The target is a LysR family transcriptional regulator from Lactococcus, possibly a single domain of it.

Target sequence: MTHFVIPQIFEQENDATHFGQLIIKSTSSFNALTELKNGYCELALISTSSRPILSADILVKKIFDDEIISVSKKPIESNVTSLIVSKSKMDVYNILEKNNPLFSNLPYTAVESTQDAISNIDINKNSATFISARFLKYFEKDYQYSYTGVKNSIYALYKSNNFHTDEILELIDEMKTHTK

Starting nanobody, numbered sequentially along the chain: QVQLVESGGGLVQAGDSLRLSCAASGRASILRAMAWFRQAPGKEREFVAAINWGSGSTYYADSVRGRFTISKDNAKNTVNLRMNSLKSEDTAIYYCAAGFFFFLDYVSFEDGYVYWGQGTQVTVSS

Predicted structure:
């Protein structure tokens, strides 16, 4: 089963962007995939924890990898007794609670934002939170961290026989070059 | 591939208002995140405001909330920063920044933005 995580990068609003004759949809993973399958767009961008399994006529290109890391003031494996979870990371928490022994059966407190979560772990030093590894450099000096194994990768989807394939590939390459 | 050009900077008195504009050209229609950062002399560059191009949602640093307004003009591919009740502490070079993705909860981090303008000077005299 393909895991569709609520995109942290894209809001759930279905938004169309025109690039020449292309219609590009960036929304929740499910909506973007549905729009592509029904022929309402030529390119769909989705955020998901795993590579999509799709029909043979849909091509998949990864734009970039991102992974969720846990951060804490103290080493996670021996000192963390609770979690502080921002709204944007509730799906990550649900995956980890079910699948990762380090995080299963820990109580959690929900907060509105990643900034609130960081403020909380600064005070509650037996707690941990989750952030995107893309932004690790802003935290690695002051916090302990560990990779969770939960991915939040961006994939580009398009149909294999699209008239605009060269333009689609050029756009995908531009995004890959500038998001490394 | 995308160029960002800021305009509207200048010398003003404390308490005055000023409006900055950022024009995006090139393949700008694929941008989803636009922001303003500023750098005062001798200080690190700091976040001011951001806008999600798709939803129109806006985000502000605490130091400017209530005084500054970020807005967009889809027809012109521009982002504006209206600055009211200016203080001497607002003196800085203001940079427009843009990215392909809106990184929710990380809007204040420079790594979320891949294109940067040359900056426009704002000087607030007391």
């Amino acid at each position: 089963m393909t895991h569709f995580v609520i995109p942290q990068i894209f809001e759930q609003e279905n938004d169309a962007t025109h690039f020449g004759q292309l219609i590009i949809k960036s929304t929740s993973s499910f909506n973007a995939l549905t729009e592509l399958k029904n022929g309402y767009c030529e390119l769909a961008l989705i955020s998901t924890s795993s590579r999509p399994i799709l029909s043979a006529d849909i091509l998949v290109k990864k734009i970039f990898d991102d992974e969720i890391i846990s951060v804490s003031k103290k080493p996670i494996e021996s000192n963390v007794t609770s979690l502080i979870v921002s709204k944007s990371k509730m799906d990550v928490y649900n995956i980890l609670e079910k699948n990762n022994p380090l995080f299963s059966n820990l109580p959690y407190t929900a907060v509105e934002s990643t900034q609130d979560a960081i403020s909380n772990i600064d005070i509650n030093k037996n707690s941990a939170t989750f952030i995107s590894a893309r932004f690790l450099k802003y935290f690695e000096k002051d916090y302990q961290y560990s990779y969770t194994g939960v991915k939040n990768s961006i994939y580009a989807l398009y149909k294999s026989n699209n008239f605009h394939t060269d333009e689609i590939l050029e756009l995908i390459d531009e995004m890959k070059t500038h998001t490394k | 591939q995308v160029q960002l050009v800021e305009s509207g900077g200048g010398l003003v008195q404390a308490g005055d208002s000023l409006r900055l504009s950022c024009a995006a050209s090139g393949r700008a229609s694929i941008l989803r995140a636009m922001a303003w950062f500023r750098q005062a002399p001798g200080k690190e560059r700091e976040f001011v405001a951001a806008i999600n191009w798709g939803s129109g949602s806006t985000y502000y640093a605490d130091s400017v909330r209530g005084r500054f307004t970020i807005s967009k003009d889809n027809a012109k591919n521009t982002v504006n920063l209206r600055m009211n009740s200016l203080k001497s502490e607002d003196t800085a070079i203001y940079y427009c920044a843009a990215g392909f993705f809106f990184f929710l909860d990380y809007v204040s981090f420079e790594d979320g933005y891949v294109y940067w303008g040359q900056g426009t000077q704002v000087t607030v005299s007391s």

All structures and binding effects described here come from computational prediction, not from experiments.

What happens when the nanobody's Ile30 in CDR1 goes to Val and Phe100 in CDR3 to Leu?

Result: The candidate is predicted to bind worse, so the starting nanobody remains the working design. Ile30 lies against the target's Phe19 and Leu171, and Phe100 against its Glu174, Met175 and His178. Smaller side chains may cover these surfaces less well, but the candidate cannot be placed reliably.

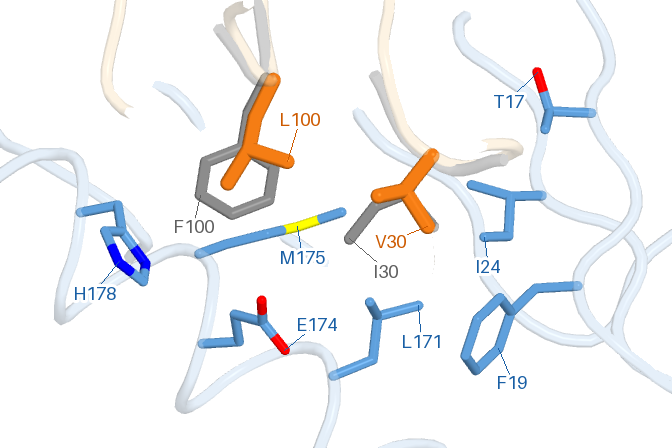
Ile30 to Val and Phe100 to Leu near target Phe19, Leu171 and Met175, with old side chains gray, new ones orange and target residues blue. Here and below, any dashes link polar atoms that lie close in one sampled model; some don't hold up in repeat predictions, and the text doesn't count them.

How does CDR3 respond to Phe103 to Thr with Phe109 to Asp?

Result: Predicted affinity falls sharply, and no dependable pose emerges. The original rings flank the target's Phe135, with Phe103 also reaching its Ile9 and Phe64, and Phe109 its Tyr138 and Phe139. Small polar replacements probably suit this hydrophobic surface poorly.

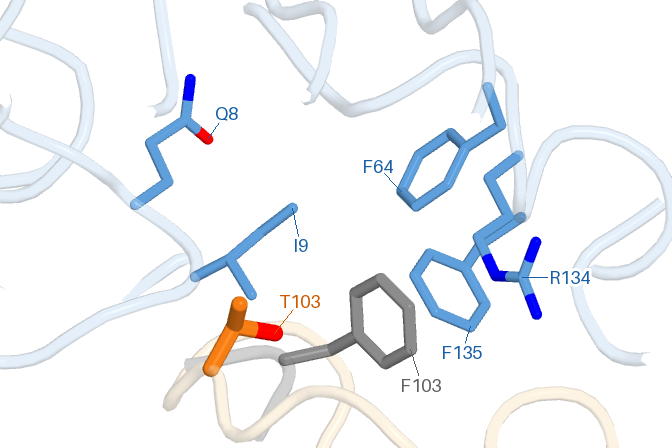
Phe103 to Thr, overlaid on the earlier pose, near target Ile9, Phe64 and Phe135.

What if Ile30 to Val comes with Phe100 to Trp and Leu104 to Ile in CDR3?

Result: This is a better predicted binder and becomes the working design. Val30 keeps the old contacts, while Trp100 reaches the target's Leu171 in place of His178. Ile104 loses a backbone hydrogen bond to target Gln8 but adds contact with Glu11. The larger ring may help, though no substitution is tested alone.

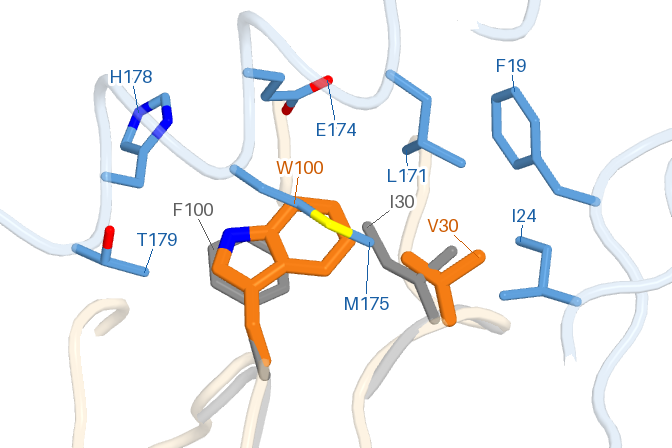
Phe100 to Trp and Ile30 to Val near target Phe19, Leu171 and Met175.

What follows from Phe102 to Ala and Tyr115 to Arg, both in CDR3?

Result: The candidate is predicted to bind much more weakly, and its position is uncertain. Phe102 only grazes the target's Ile9 and Glu11, while Tyr115 rests on its His178. Such modest contacts hardly explain the drop; the rings might also support the loop's shape.

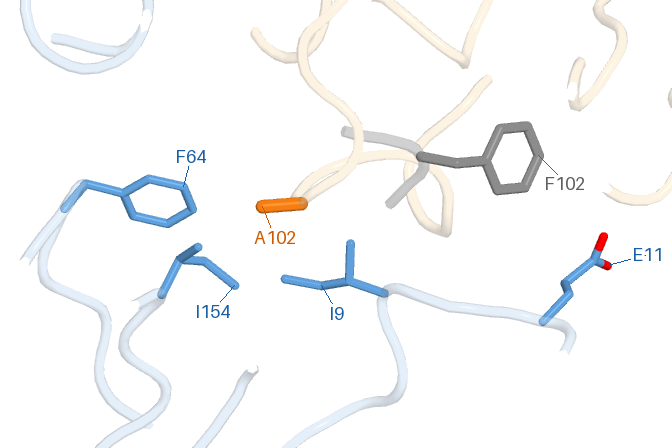
Phe102 to Ala, overlaid on the earlier pose, near target Ile9 and Glu11.

How does Ser55 to Gly in CDR2 fare?

Result: Predicted affinity falls. Serine hydrogen-bonds to the target's Glu11 and touches its Gln12, whereas glycine only brushes Glu11. Losing the hydroxyl is a likely cause, perhaps along with added loop flexibility.

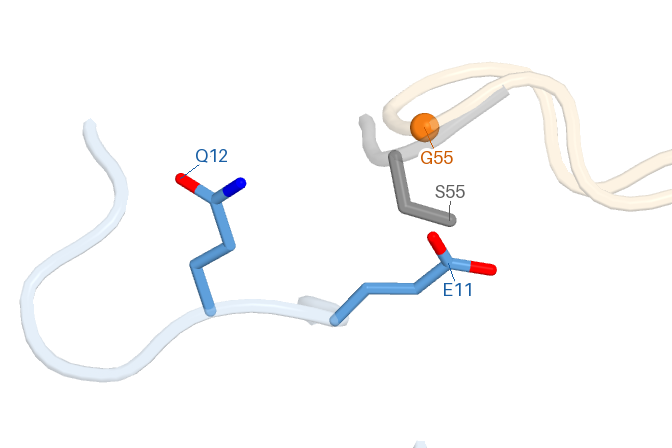
Ser55 to Gly beside target Glu11 and Gln12.

What do Tyr106 to Leu and Phe109 to Met do in CDR3?

Result: They give a far poorer predicted binder with no reliable pose. Both original rings contact the target's Phe135, and Tyr106 also hydrogen-bonds to its Lys89 and Ser132 backbone. The replacements lack rings and a hydroxyl, suggesting that hydrophobicity alone is insufficient for this pair.

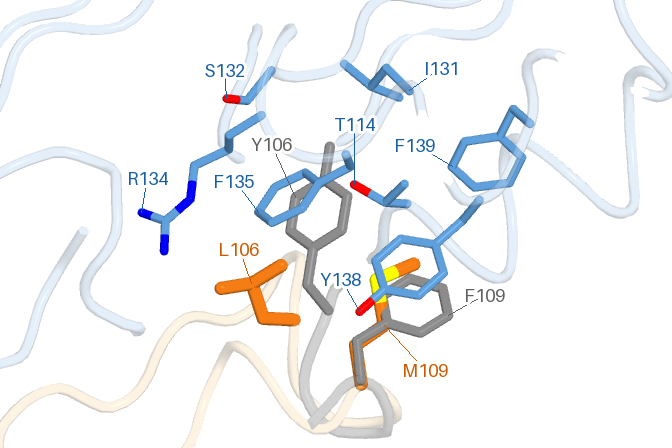
Tyr106 to Leu and Phe109 to Met near target Ser132, Phe135 and Tyr138.

What about Gly112 to Ala with Val114 to Ala, also in CDR3?

Result: The candidate is predicted to bind more tightly, and both substitutions join the working design. Ala112 sits against the target's Phe135, which glycine scarcely reaches, and Ala114 keeps valine's contact with target His178. The added methyl at 112 may fill a gap or steady the loop, but the two effects are not separated.

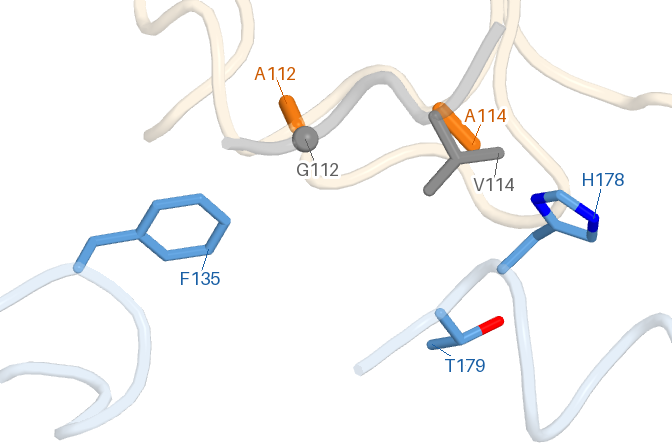
Gly112 to Ala and Val114 to Ala near target Phe135 and His178.

What comes of pairing Arg27 to Val in CDR1 with Asp105 to Thr in CDR3?

Result: Predicted affinity falls steeply. Val27 touches the target's Phe19 and Leu171 but gives up salt bridges to its Glu170 and Glu174. Thr105 trades hydrogen bonds with target Ser88 and Thr114 for others with Glu11 and the Gln115 backbone. Either loss could be responsible.

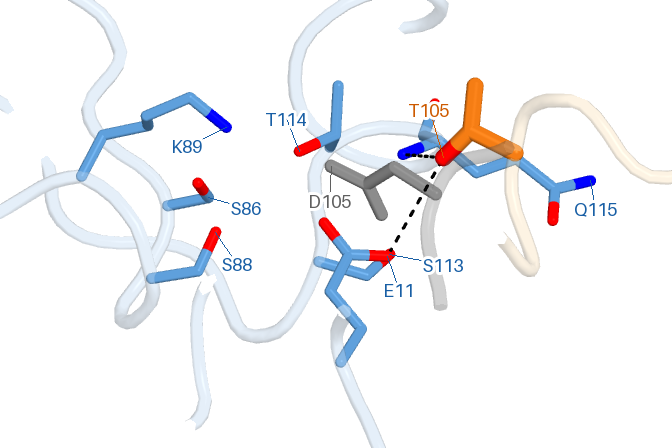
Asp105 to Thr near target Glu11, Ser88, Thr114 and Gln115.

What does Tyr106 to Val do on its own?

Result: The candidate is predicted to bind far worse. Valine retains only the contact with target Phe135, losing the hydrogen bonds to Lys89 and Ser132 and the packing against Thr114 and Phe139. A new salt bridge between the binder's Asp105 and target Lys89 apparently cannot make up for tyrosine's reach.

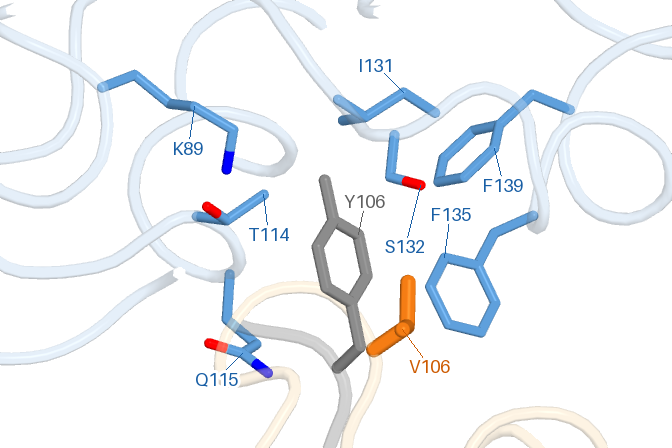
Tyr106 to Val near target Lys89, Ser132, Phe135 and Phe139.

How does the design take Val30 to Ile in CDR1 with Ala114 to Lys in CDR3?

Result: It becomes a much poorer predicted binder. Ile30 still meets the target's Phe19, and Lys114 keeps its His178 contact while adding a hydrogen bond to the target's Thr177 backbone. The binder's Asp105 loses one backbone hydrogen bond, but the contacts do not account for so large a fall.

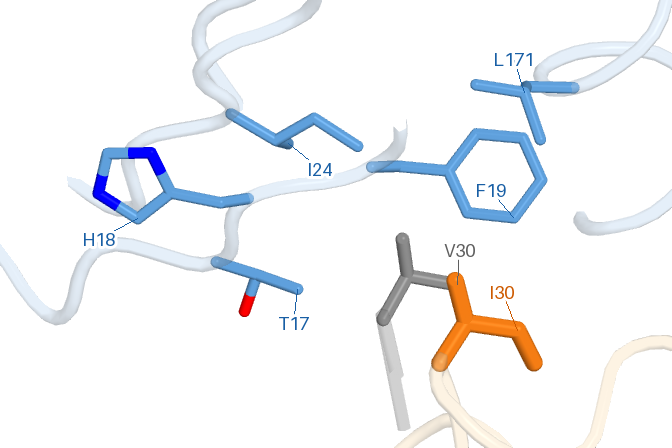
Val30 to Ile near target Phe19, Ile24 and Leu171.

What is the effect of Asp111 to Tyr in CDR3?

Result: Predicted affinity falls a long way, and the pose is unresolved. Asp111 forms a salt bridge with the target's Lys137 and hydrogen bonds with its Tyr138. A bulky neutral ring cannot supply that charge and may crowd the site.

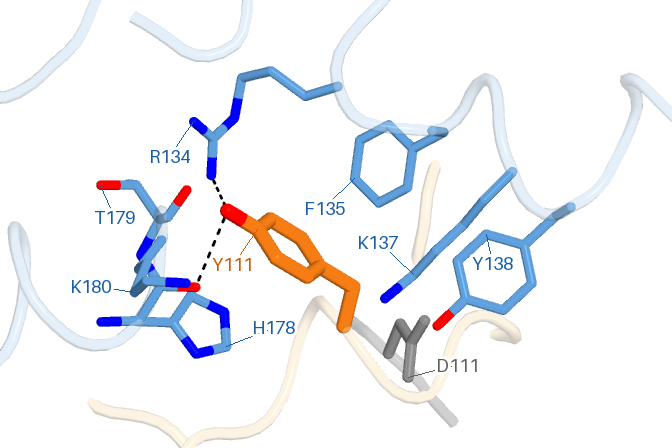
Asp111 to Tyr near target Phe135, Lys137 and Tyr138.

What does adding a hydroxyl through Phe103 to Tyr do?

Result: The candidate is predicted to bind much more weakly. Tyr103 gains a hydrogen bond to the target's Arg134 but loses its Ile9 contact. The binder's Phe101 also parts from target Ile63, and its Val30 from target Phe19. The hydroxyl plausibly disturbs a snug hydrophobic fit.

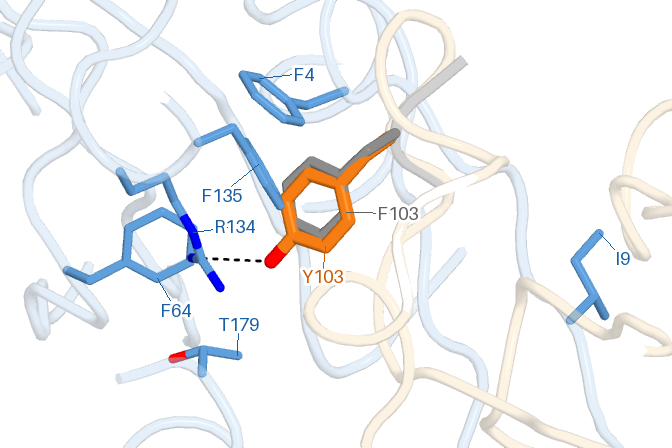
Phe103 to Tyr near target Ile9, Phe64, Arg134 and Phe135.

Where does Asp105 to Val lead by itself?

Result: It produces a far poorer predicted binder that cannot be positioned with confidence. Aspartate hydrogen-bonds to the target's Ser88 and to both the side chain and backbone of its Thr114. Valine's side chain accepts no hydrogen bonds, which probably leaves this polar site unsatisfied.

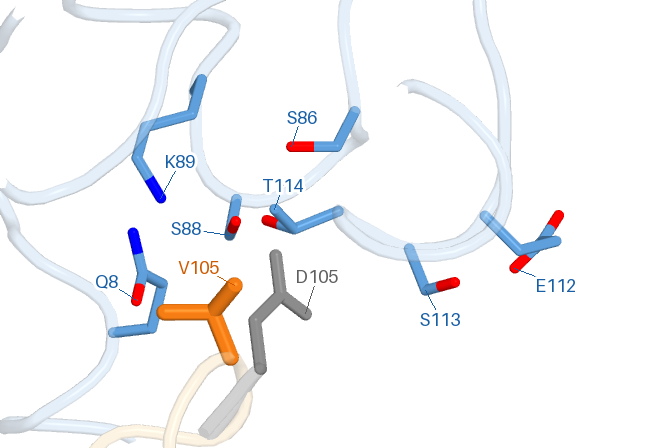
Asp105 to Val, overlaid on the earlier pose, near target Ser88 and Thr114.

How does Arg27 to Tyr in CDR1 turn out?

Result: Predicted affinity rises, and Tyr27 enters the working design. The salt bridges to the target's Glu170 and Glu174 disappear, but tyrosine hydrogen-bonds to Glu170, keeps contact with Phe19 and Glu174, and adds Leu171. A ring with a polar tip seems to suit this mixed surface better than a positive charge.

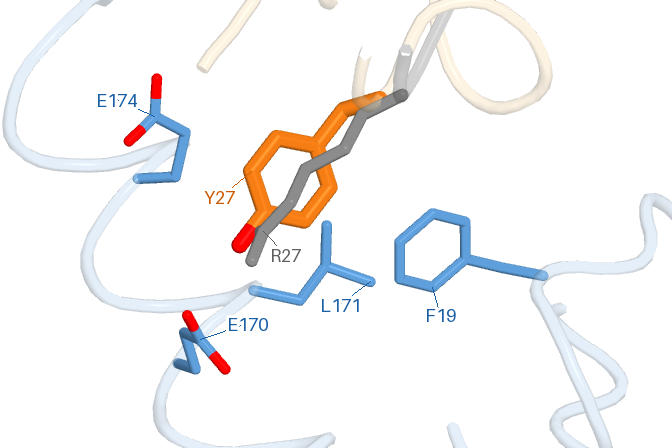
Arg27 to Tyr near target Phe19, Glu170, Leu171 and Glu174.

What happens with Arg32 to Lys in CDR1, Ser57 to Leu in CDR2 and Phe109 to Asn in CDR3?

Result: The candidate is predicted to bind much worse and has no trustworthy pose. Arg32 pairs with the target's Asp15, as lysine might too, and Ser57 has no consistent partner. Removing Phe109 from the target's aromatic patch is a plausible cause, though not an isolated one.

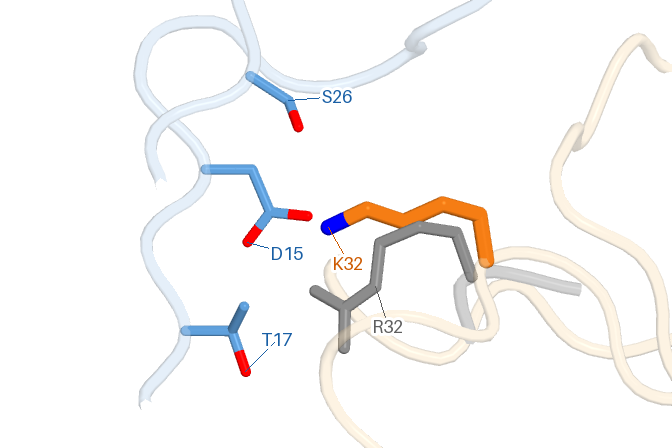
Arg32 to Lys, overlaid on the earlier pose, near target Asp15 and Thr17.

What if Tyr27 to Arg accompanies Trp100 to Leu?

Result: Predicted affinity falls heavily. Arg27 regains its salt bridges, but neither new residue reaches the target's Leu171, and Leu100 also misses its His178. The binder's Arg32 loses its salt bridge to target Asp15. Arginine is already known to score below tyrosine here, and the smaller leucine may add to the cost.

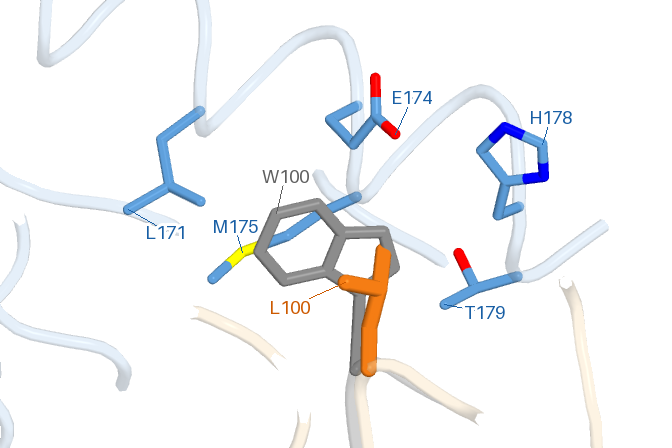
Trp100 to Leu near target Leu171, Glu174, Met175 and His178.

How do Tyr27 to Glu and Ser29 to Arg in CDR1 combine with Phe103 to Leu?

Result: Together they are predicted to bind far more weakly. Glu27 brings negative charge close to the target's Glu170 and Glu174, Arg29 loses the hydrogen bonds to its Thr17 and His18, and Leu103 no longer reaches its Phe64 or Arg134. Repulsion and lost contacts may both contribute.

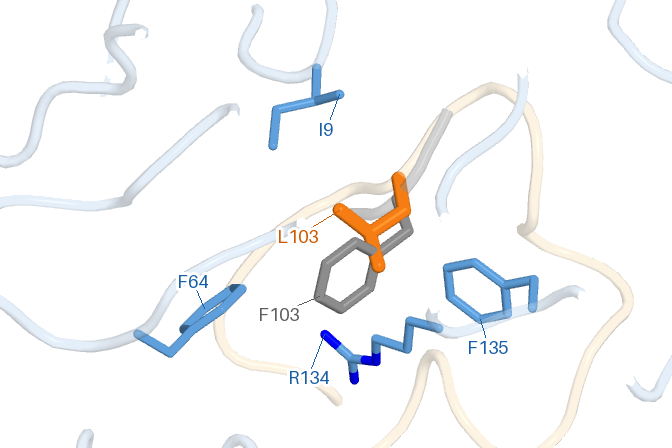
Phe103 to Leu near target Ile9, Phe64, Arg134 and Phe135.

What does Phe101 to Tyr do in CDR3?

Result: The candidate is predicted to bind worse, and the pose shifts. Phe101 nestles among the target's Ile9, Phe10, Ile63, Phe64, Ile154 and Thr179, whereas Tyr101 keeps only Ile154. This largely nonpolar pocket appears to accommodate a hydroxyl poorly.

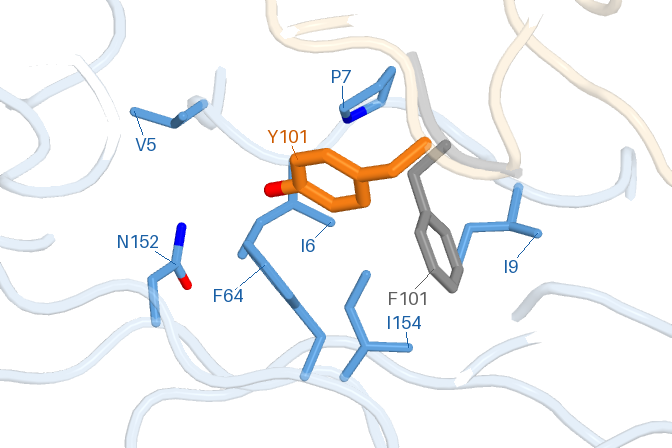
Phe101 to Tyr near target Ile9, Phe64 and Ile154.

The best design overall carries Arg27 to Tyr, Ile30 to Val, Phe100 to Trp, Leu104 to Ile, Gly112 to Ala and Val114 to Ala. It is predicted to bind far more tightly than the starting nanobody, with a confidently modelled interface.

Final sequence: QVQLVESGGGLVQAGDSLRLSCAASGYASVLRAMAWFRQAPGKEREFVAAINWGSGSTYYADSVRGRFTISKDNAKNTVNLRMNSLKSEDTAIYYCAAGWFFFIDYVSFEDAYAYWGQGTQVTVSS

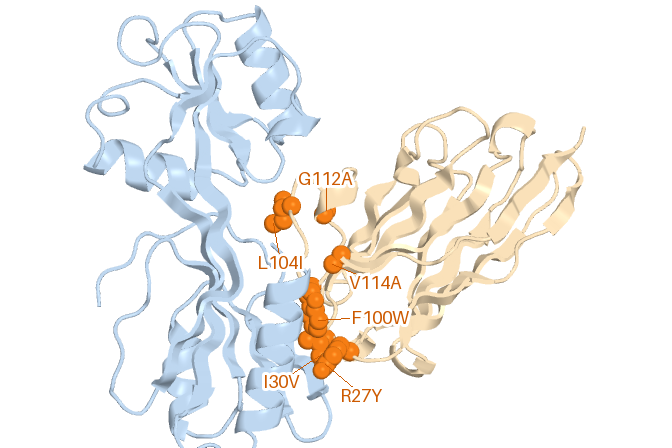
The final complex, with the target pale blue, the binder pale orange and side chains that differ from the start as orange spheres.

Against this target, the predictions favor an aromatic CDR3 held by well-placed polar groups. Binder positions 101 and 103 do best with phenylalanine in the hydrophobic region around target Ile9 and Phe64. Tyr106 supplies both packing and hydrogen bonds, while the binder's Asp105 pairs with target Ser88 and Thr114, its Asp111 with Lys137 and Tyr138, and its Ser55 with Glu11. Tyrosine at 27 suits the target's mixed surface around Phe19 and Glu170. Combined substitutions give less direct support for Trp100, Phe109 and alanines at 112 and 114.

The predictions argue against adding hydroxyls at binder positions 101 and 103, shrinking Tyr106, removing the Ser55 hydroxyl or replacing either aspartate with a hydrophobic residue. Negative charge at 27, beside the target's glutamates, also looks unfavorable, and a new hydrogen bond or salt bridge need not repay lost packing.